# Design review: a minibinder against a MafI family immunity protein

The target is a MafI family immunity protein from Gottfriedia.

Target sequence: MNLNSQIKNIVEGMSELSKNDIQAINELLVHDEWGVALEHLCASLIEDNINISNEQFIEIRNIGEKMKMESSLWEELNYFIR

Starting binder sequence: MDEEFEKLAEEIESVDLSEEALRRVKEKRLEFRRKYGKEKAIELKILFFRKIYIYRQEKLAAA

In silico complex, binder last:
């Protein structure tokens, strides 16, 4: 499964994300802005205090590592795992 | 609200890529979000994270 599909699947599984956030992330994915899409996702989770599962955290971390993004992007999400 | 939005959008696009400048602009974006709601602030969020993403890619390329 490519990174585009992985990010899309994660976002679509997060019912607490606003529809506008989901739509914005999907538009970024259509334009191959995968890094920006992941940045947007992480920021939305933190800013809206959306809790995630340990499995969702691991998926986000794995995607960020595959794109060689800095770990600071997802590290704060550890405080949102429930 | 349109004038405040436009001024902040211009500031985001022109911001220096230093961590201090990006933090200051992030704080302004979050103030806008509190004042006008997250739906109105979503385009500013996209613009801001494009700047952060570019900054991080430039750091990776320099390493």
């Amino acid at each position: 499964m490519n990174l585009n599909s992985q990010i899309k699947n994660i976002v679509e599984g997060m019912s607490e994300l606003s529809k506008n956030d989901i739509q914005a992330i999907n538009e970024l994915l259509v334009h191959d802005e995968w890094g920006v899409a992941l940045e947007h996702l992480c920021a939305s989770l933190i800013e809206d205090n959306i809790n995630i599962s340990n499995e969702q955290f691991i998926e986000i971390r794995n995607i960020g590592e595959k794109m060689k993004m800095e770990s600071s992007l997802w590290e704060e999400l550890n405080y949102f795992i429930r | 609200m349109d004038e405040e939005f436009e001024k902040l959008a211009e500031e985001i696009e022109s911001v220096d890529l230093s961590e201090e400048a990006l933090r200051r602009v992030k704080e302004k974006r979050l103030e806008f979000r509190r004042k006008y709601g997250k739906e109105k602030a979503i385009e500013l969020k996209i613009l801001f994270f494009r700047k952060i993403y570019i900054y991080r890619q430039e750091k990776l390329a320099a390493a």

All structures and binding outcomes here are computed predictions, and none has been measured.

## 1. I46F+R56K

In the starting binder, the first template, I46 rests against target A24 and R56 forms a salt bridge with target E39. With I46F+R56K, the predicted complex appears less stable than the template's.

F46 lies against target L28 instead, K56 keeps the bridge, and binder R50 gains one to target E33. The larger ring may fit poorly near A24, or lysine may be an imperfect substitute for arginine. Neither replacement is kept.

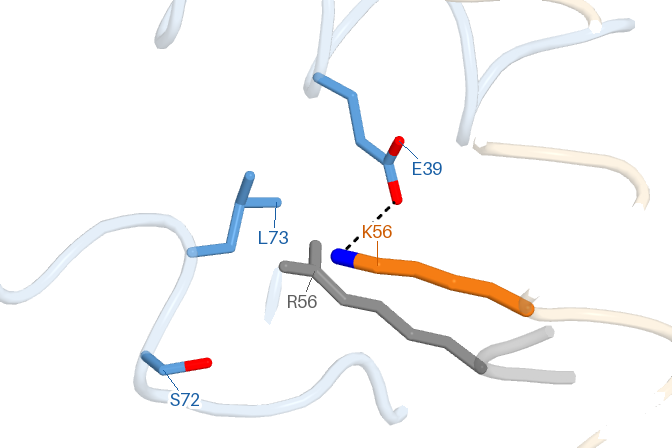
R56K beside target E39, S72 and L73, with the old side chain gray, the new one orange and target residues blue. The close-ups each come from a single predicted structure, whose polar contacts are dashed; the description keeps to bonds found in a majority of the models.

## 2. K38Y+F49T

Binder K38 pairs with target D48, while F49 covers target E39 and A43. In the presence of K38Y+F49T, predicted binding is greatly diminished.

The candidate has no reliable placement on the target. It gives up both a positive charge and a broad aromatic surface, and either loss could be responsible.

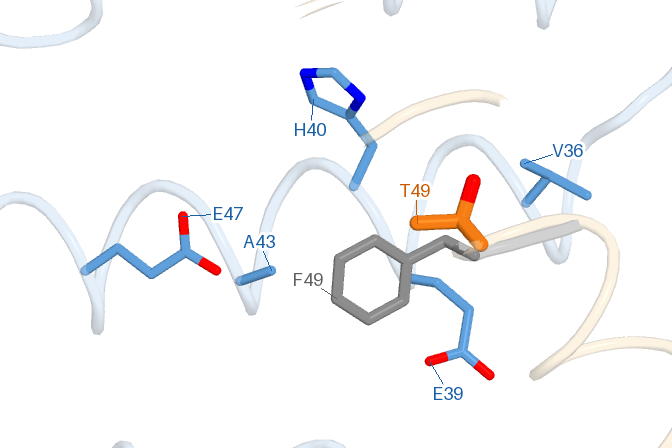
F49T laid onto the template's pose, near target E39, H40 and A43.

## 3. R29S

R29, on the binder's second helix, makes a salt bridge with target E47. For R29S, the direction of predicted binding is steeply downward.

No dependable pose emerges. Serine is short and neutral, so this single replacement suggests that the reach and charge of arginine matter beside E47.

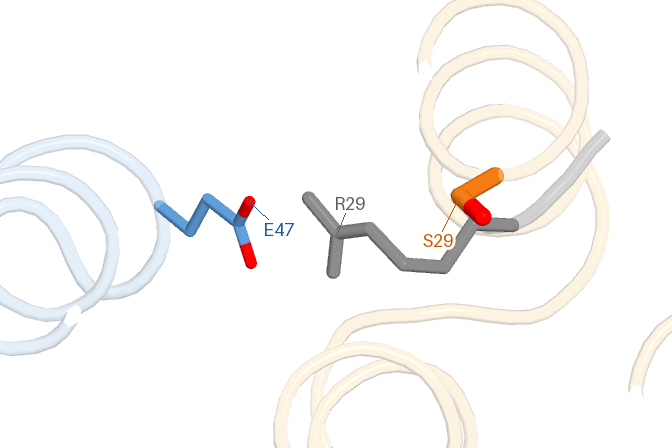
R29S beside target E47.

## 4. K45Y+R56Y

Binder K45 bridges target D21 and E47, leans on H40 and hydrogen-bonds to S44; binder R56 pairs with target E39. After K45Y+R56Y, the binder is predicted to hold on far more loosely than the template does.

Its position is uncertain. Two neutral rings cannot supply the salt bridges, which probably matters on so acidic a surface, but their effects cannot be separated.

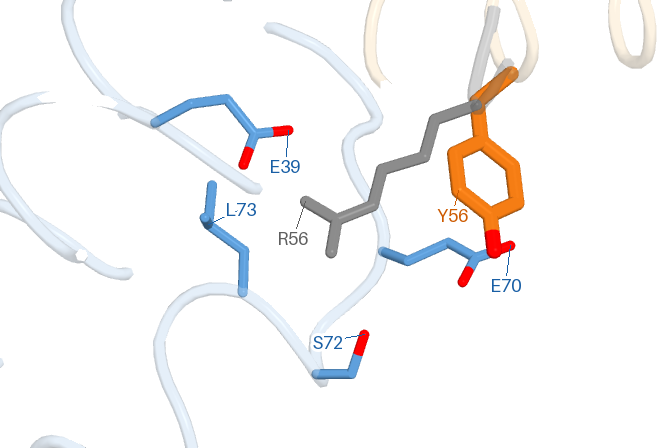
R56Y laid onto the template's pose, near target E39, E70, S72 and L73.

## 5. R33D

Binder R33 lies along target E47 and forms salt bridges with it and with D48. Carrying R33D, the modelled complex appears far less stable than the template's.

The binding geometry is unresolved. Aspartate would put a negative charge beside two target carboxylates, likely turning attraction into repulsion.

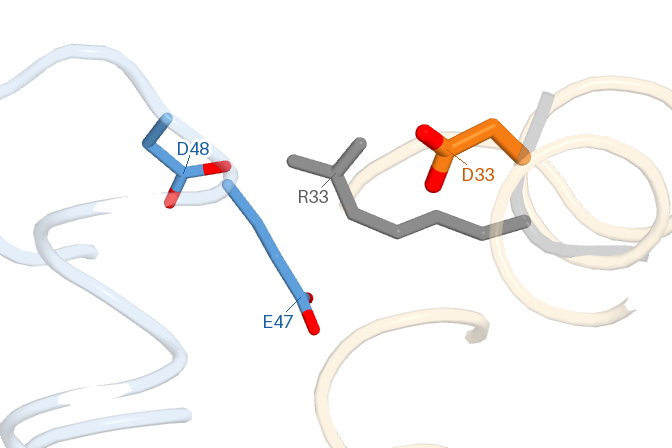
R33D laid onto the template's pose, beside target E47 and D48.

## 6. R50M+K59R

On the binder's third helix, R50 touches target V36, while K59 has no lasting contact. With R50M+K59R present, predicted binding appears enhanced, and this candidate becomes the template.

M50 still meets V36, and R59 reaches target E70 in a salt bridge. Binder K45 adds packing against target S44, as do binder Y53 and R56 against target E39. Nonpolar methionine plausibly suits valine, and arginine reaches farther than lysine, but the gain belongs to the pair.

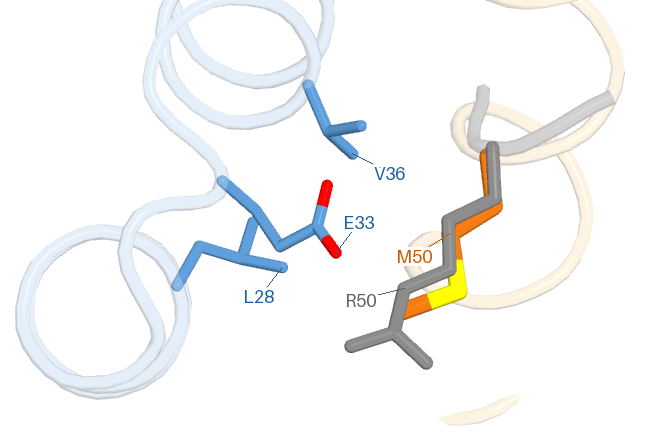
R50M near target L28, E33 and V36.

## 7. I42Q

Binder I42 sits against target N20, D21 and A24. I42Q sends predicted binding sharply downward from the new template.

Q42 still touches N20 and hydrogen-bonds to D21, but leaves A24. Binder R33 gains packing on target E47, while binder K45 loses its bridge to that residue and M50 parts from target V36. The hydrogen bond apparently cannot make up for the nonpolar fit of isoleucine.

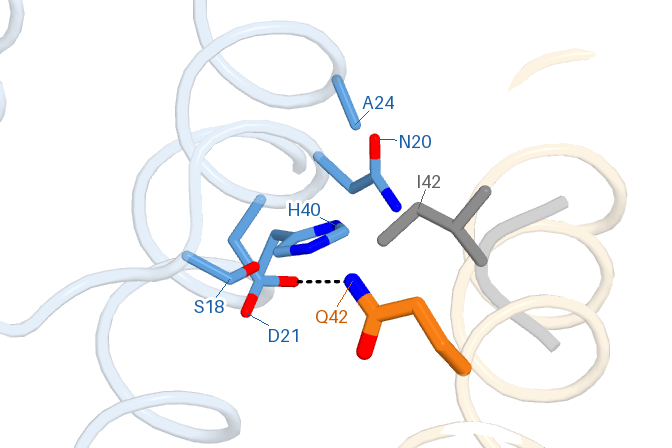
I42Q among target N20, D21, A24 and H40.

## 8. I52N

Binder I52 only grazes target E39. After I52N, the binder's expected hold is far looser than the template's.

No trustworthy pose is found, and so marginal a contact does not explain the loss. Asparagine is polar and a poor helix former, so it may disturb the binder's own structure.

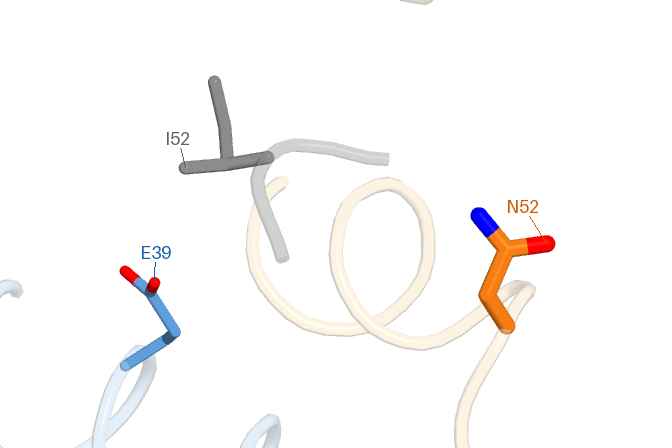
I52N laid onto the template's pose, beside target E39.

## 9. K38Y+I42N

Binder K38 bridges to target D48, and I42 contacts target N20, D21 and A24. Carrying K38Y+I42N, the complex is predicted to be much less stable than the template's.

The binder cannot be placed with confidence. Losing a charge pair, losing nonpolar packing, or both could loosen this end of the third helix.

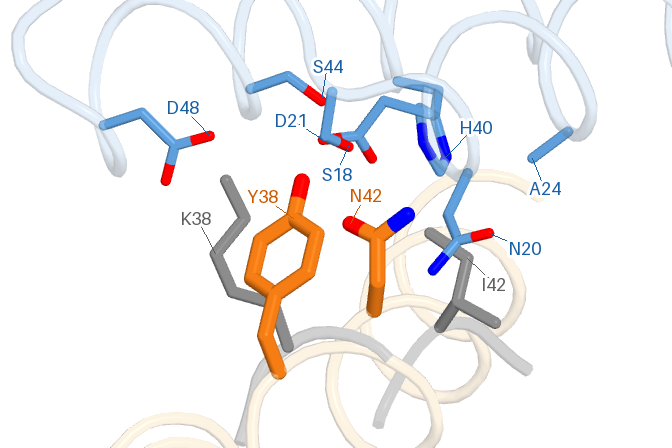
K38Y+I42N laid onto the template's pose, near target N20, D21, A24 and D48.

## 10. R59A

Binder R59 forms the salt bridge with target E70. In the presence of R59A, computed binding is strongly diminished.

A59 makes no steady contact, and packing disappears between binder K45 and target S44, binder M50 and target V36, and binder Y53 and target E39. The bridge may therefore help seat the whole helix. This supports a role for R59 in candidate 6, although alanine is a more drastic change than a return to lysine.

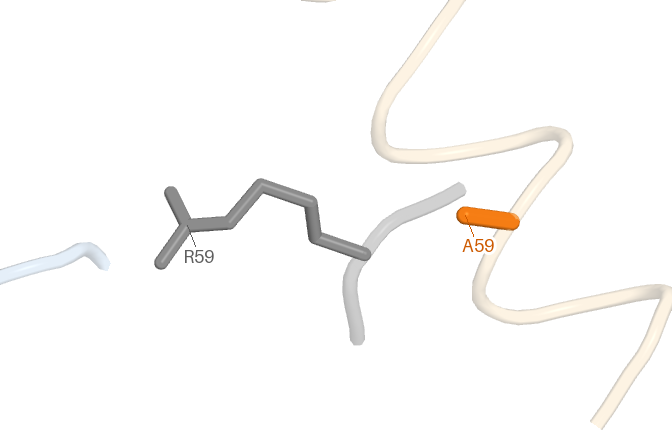
R59A, with the template binder laid onto the candidate's pose and no target residue close enough to draw.

## 11. K38R

This replacement keeps the positive charge with which binder K38 engages target D48. Predicted binding moves far downward with K38R.

There is no credible pose from which to read contacts. Charge alone seems insufficient here; the bulkier, flat end of arginine may not fit where the amine of lysine does.

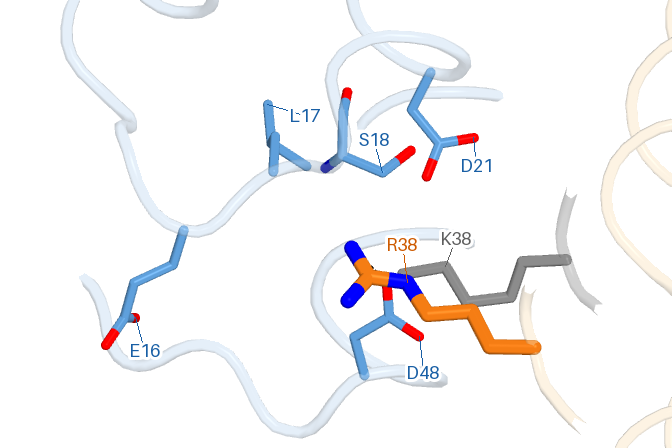
K38R near target E16, S18, D21 and D48.

## 12. K45P

Binder K45 links target D21 and E47 through salt bridges, lies against H40 and S44, and hydrogen-bonds to S44. After K45P, the modelled binder holds on much more loosely than the template does.

Its placement is unreliable. Proline offers neither the charge nor the reach, and its lack of a backbone NH probably also disrupts the third helix.

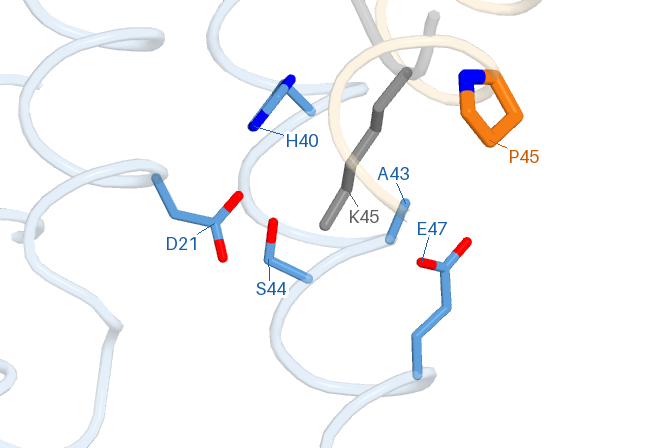
K45P laid onto the template's pose, among target D21, H40, S44 and E47.

## 13. R33Y

In the current template, binder R33 pairs with target D48. With R33Y, the computed complex appears far less stable.

Y33 lies against target E47 and hydrogen-bonds to its backbone and to D48, and the binder shifts. Its F49 picks up target V36 and H40, and its Y53 reaches target H31. However, binder K38 loses target D48, I42 leaves target A24, and K45 no longer packs against target S44. Neutral hydrogen bonds seem a poor exchange for a positive charge here.

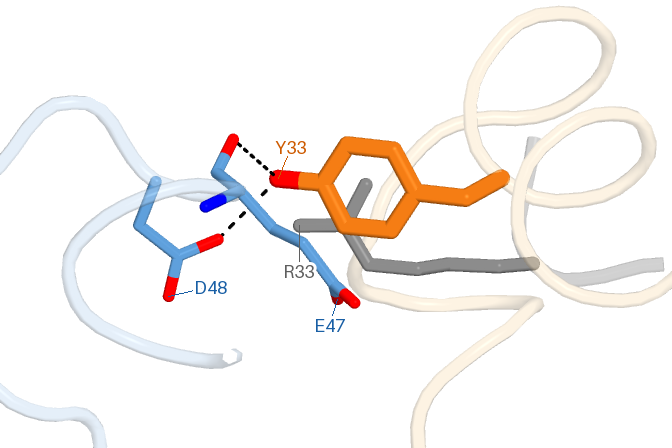
R33Y beside target E47 and D48.

## 14. M50Y

Binder M50 rests on target V36. In the presence of M50Y, binding is predicted to be greatly reduced.

Y50 finds no steady partner, and the pose moves. As in candidate 13, binder F49 gains target V36 and H40, and Y53 gains target H31. Binder K38, I42 and K45 lose target D48, A24 and H40, respectively. Since both arginine and methionine reach V36, the site may accept a flexible chain more readily than a rigid ring.

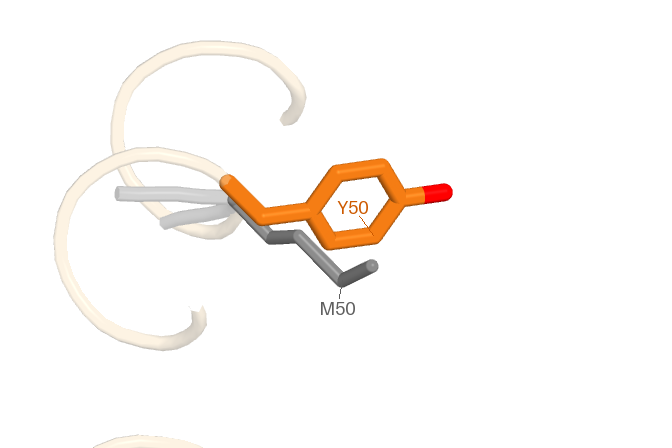
M50Y, with the template binder laid onto the candidate's pose and no target residue near enough to show.

## 15. I52V

This replacement removes one carbon from binder I52, which just brushes target E39. Predicted binding moves strongly upward, and the I52V candidate becomes the template.

V52 is equally peripheral, and the one new contact is between the binder's own E39 and target N20. The contacts do not explain so large a gain. Given the result for asparagine, a smaller side chain that stays nonpolar may let the binder's helices settle more favorably.

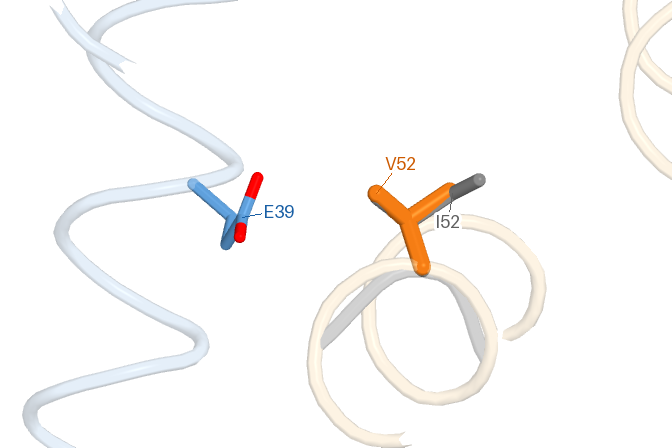
I52V beside target E39.

## 16. Y53R+E58A

Binder Y53 spreads over target G35, V36, E39 and M69, whereas binder E58 has no regular partner on the target. Carrying Y53R+E58A, the predicted complex is far less stable than the new template's.

R53 retains only G35 and V36, A58 remains out of contact, and binder L60 loses target M69. Reduced packing is a plausible cause, though this candidate cannot exclude an effect of E58A.

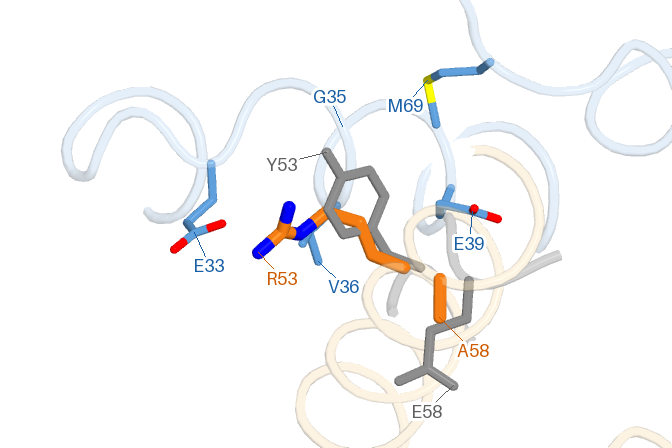
Y53R+E58A with target G35, V36, E39 and M69.

## 17. I42Q+M50R

Binder I42 meets target N20, D21 and A24, and M50 meets target V36. With I42Q+M50R present, modelled binding is heavily diminished.

Q42 touches N20 and A24 and hydrogen-bonds to target D21, H40 and the N20 backbone. R50 keeps V36 and bridges to target E33, while binder E39 loses target N20. The added polar contacts may not repay the cost of shedding water. I42Q alone is damaging in candidate 7, so the share of M50R is unknown.

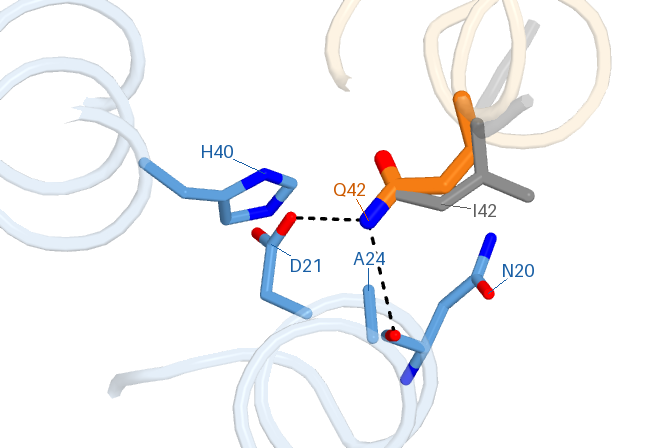
I42Q with target N20, D21, A24 and H40.

## 18. Y53R

Binder Y53, which covers target G35, V36, E39 and M69, is now replaced alone. Y53R takes predicted binding far below that of the template.

R53 keeps all those partners except E39. The loss in candidate 16 thus does not require E58A, and this largely nonpolar patch appears to prefer an aromatic face to a charged chain.

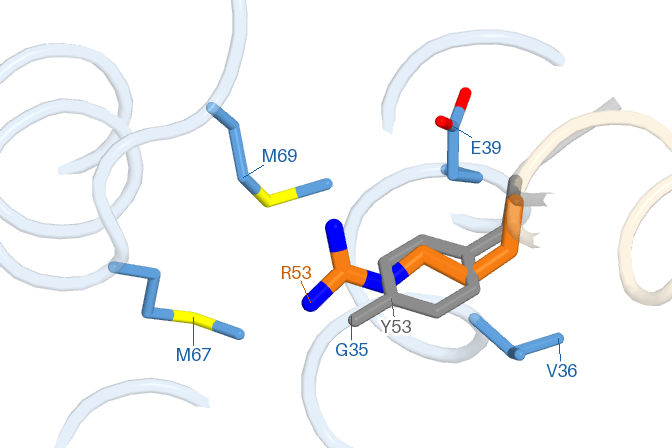
Y53R near target G35, V36, E39 and M69.

## 19. I42Q

Binder I42, seated against target N20, D21 and A24, is replaced alone in the template containing V52. After I42Q, the binder is expected to hold on far more loosely.

Q42 touches N20 and hydrogen-bonds to its backbone and to target D21 and H40, but loses A24. Binder E39 also leaves target N20. As in candidate 7, a nonpolar fit seems to count for more than hydrogen bonds.

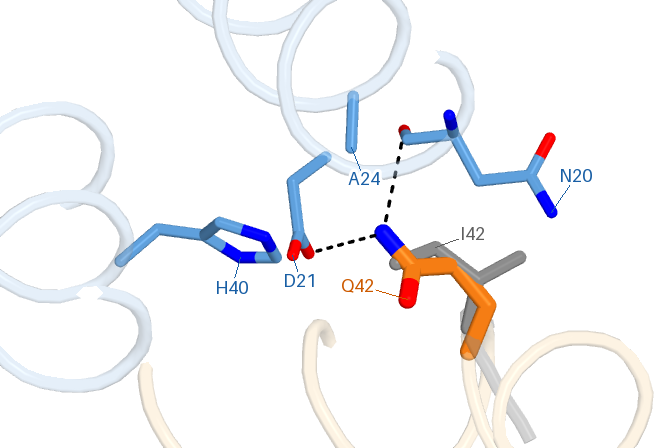
I42Q beside target N20, D21, A24 and H40.

## The final design and what this target wants

The best design is candidate 15, carrying R50M+I52V+K59R. It is predicted to bind far better than the starting binder, with a confidently modelled interface.

Final binder sequence: MDEEFEKLAEEIESVDLSEEALRRVKEKRLEFRRKYGKEKAIELKILFFMKVYIYRQERLAAA

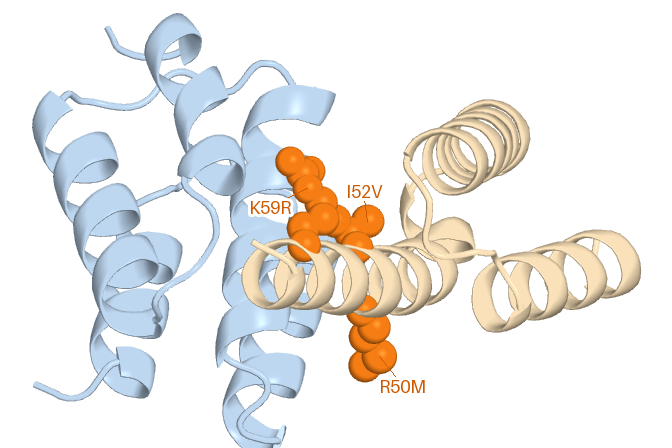
The whole final complex, with the target pale blue, the binder pale orange and the side chains of R50M+I52V+K59R as orange spheres.

The predictions favor positive side chains facing the target's acidic residues. Binder R29, R33 and K38 engage the target's E47 and D48 patch, and binder K45 spans target D21 and E47. Farther along, binder R56 bridges target E39 and E70, and R59 joins it at E70. Shape matters as well as charge, since position 38 prefers lysine to arginine.

Between these charges, the predictions favor nonpolar packing: binder I42 on target A24, a flexible chain such as M50 on target V36, and aromatic Y53 across target G35, V36, E39 and M69. Binder I46 and F49 also contribute contacts, though, like R56, they are replaced only in pairs. At binder position 52, almost outside the interface, valine is preferred.

The predictions disfavor removing or reversing the binder's bridging charges, polar amides at 42 or 52, tyrosine at 50, arginine at 53 and proline at 45. Extra hydrogen bonds are no guarantee of better predicted binding when they cost existing packing or a salt bridge.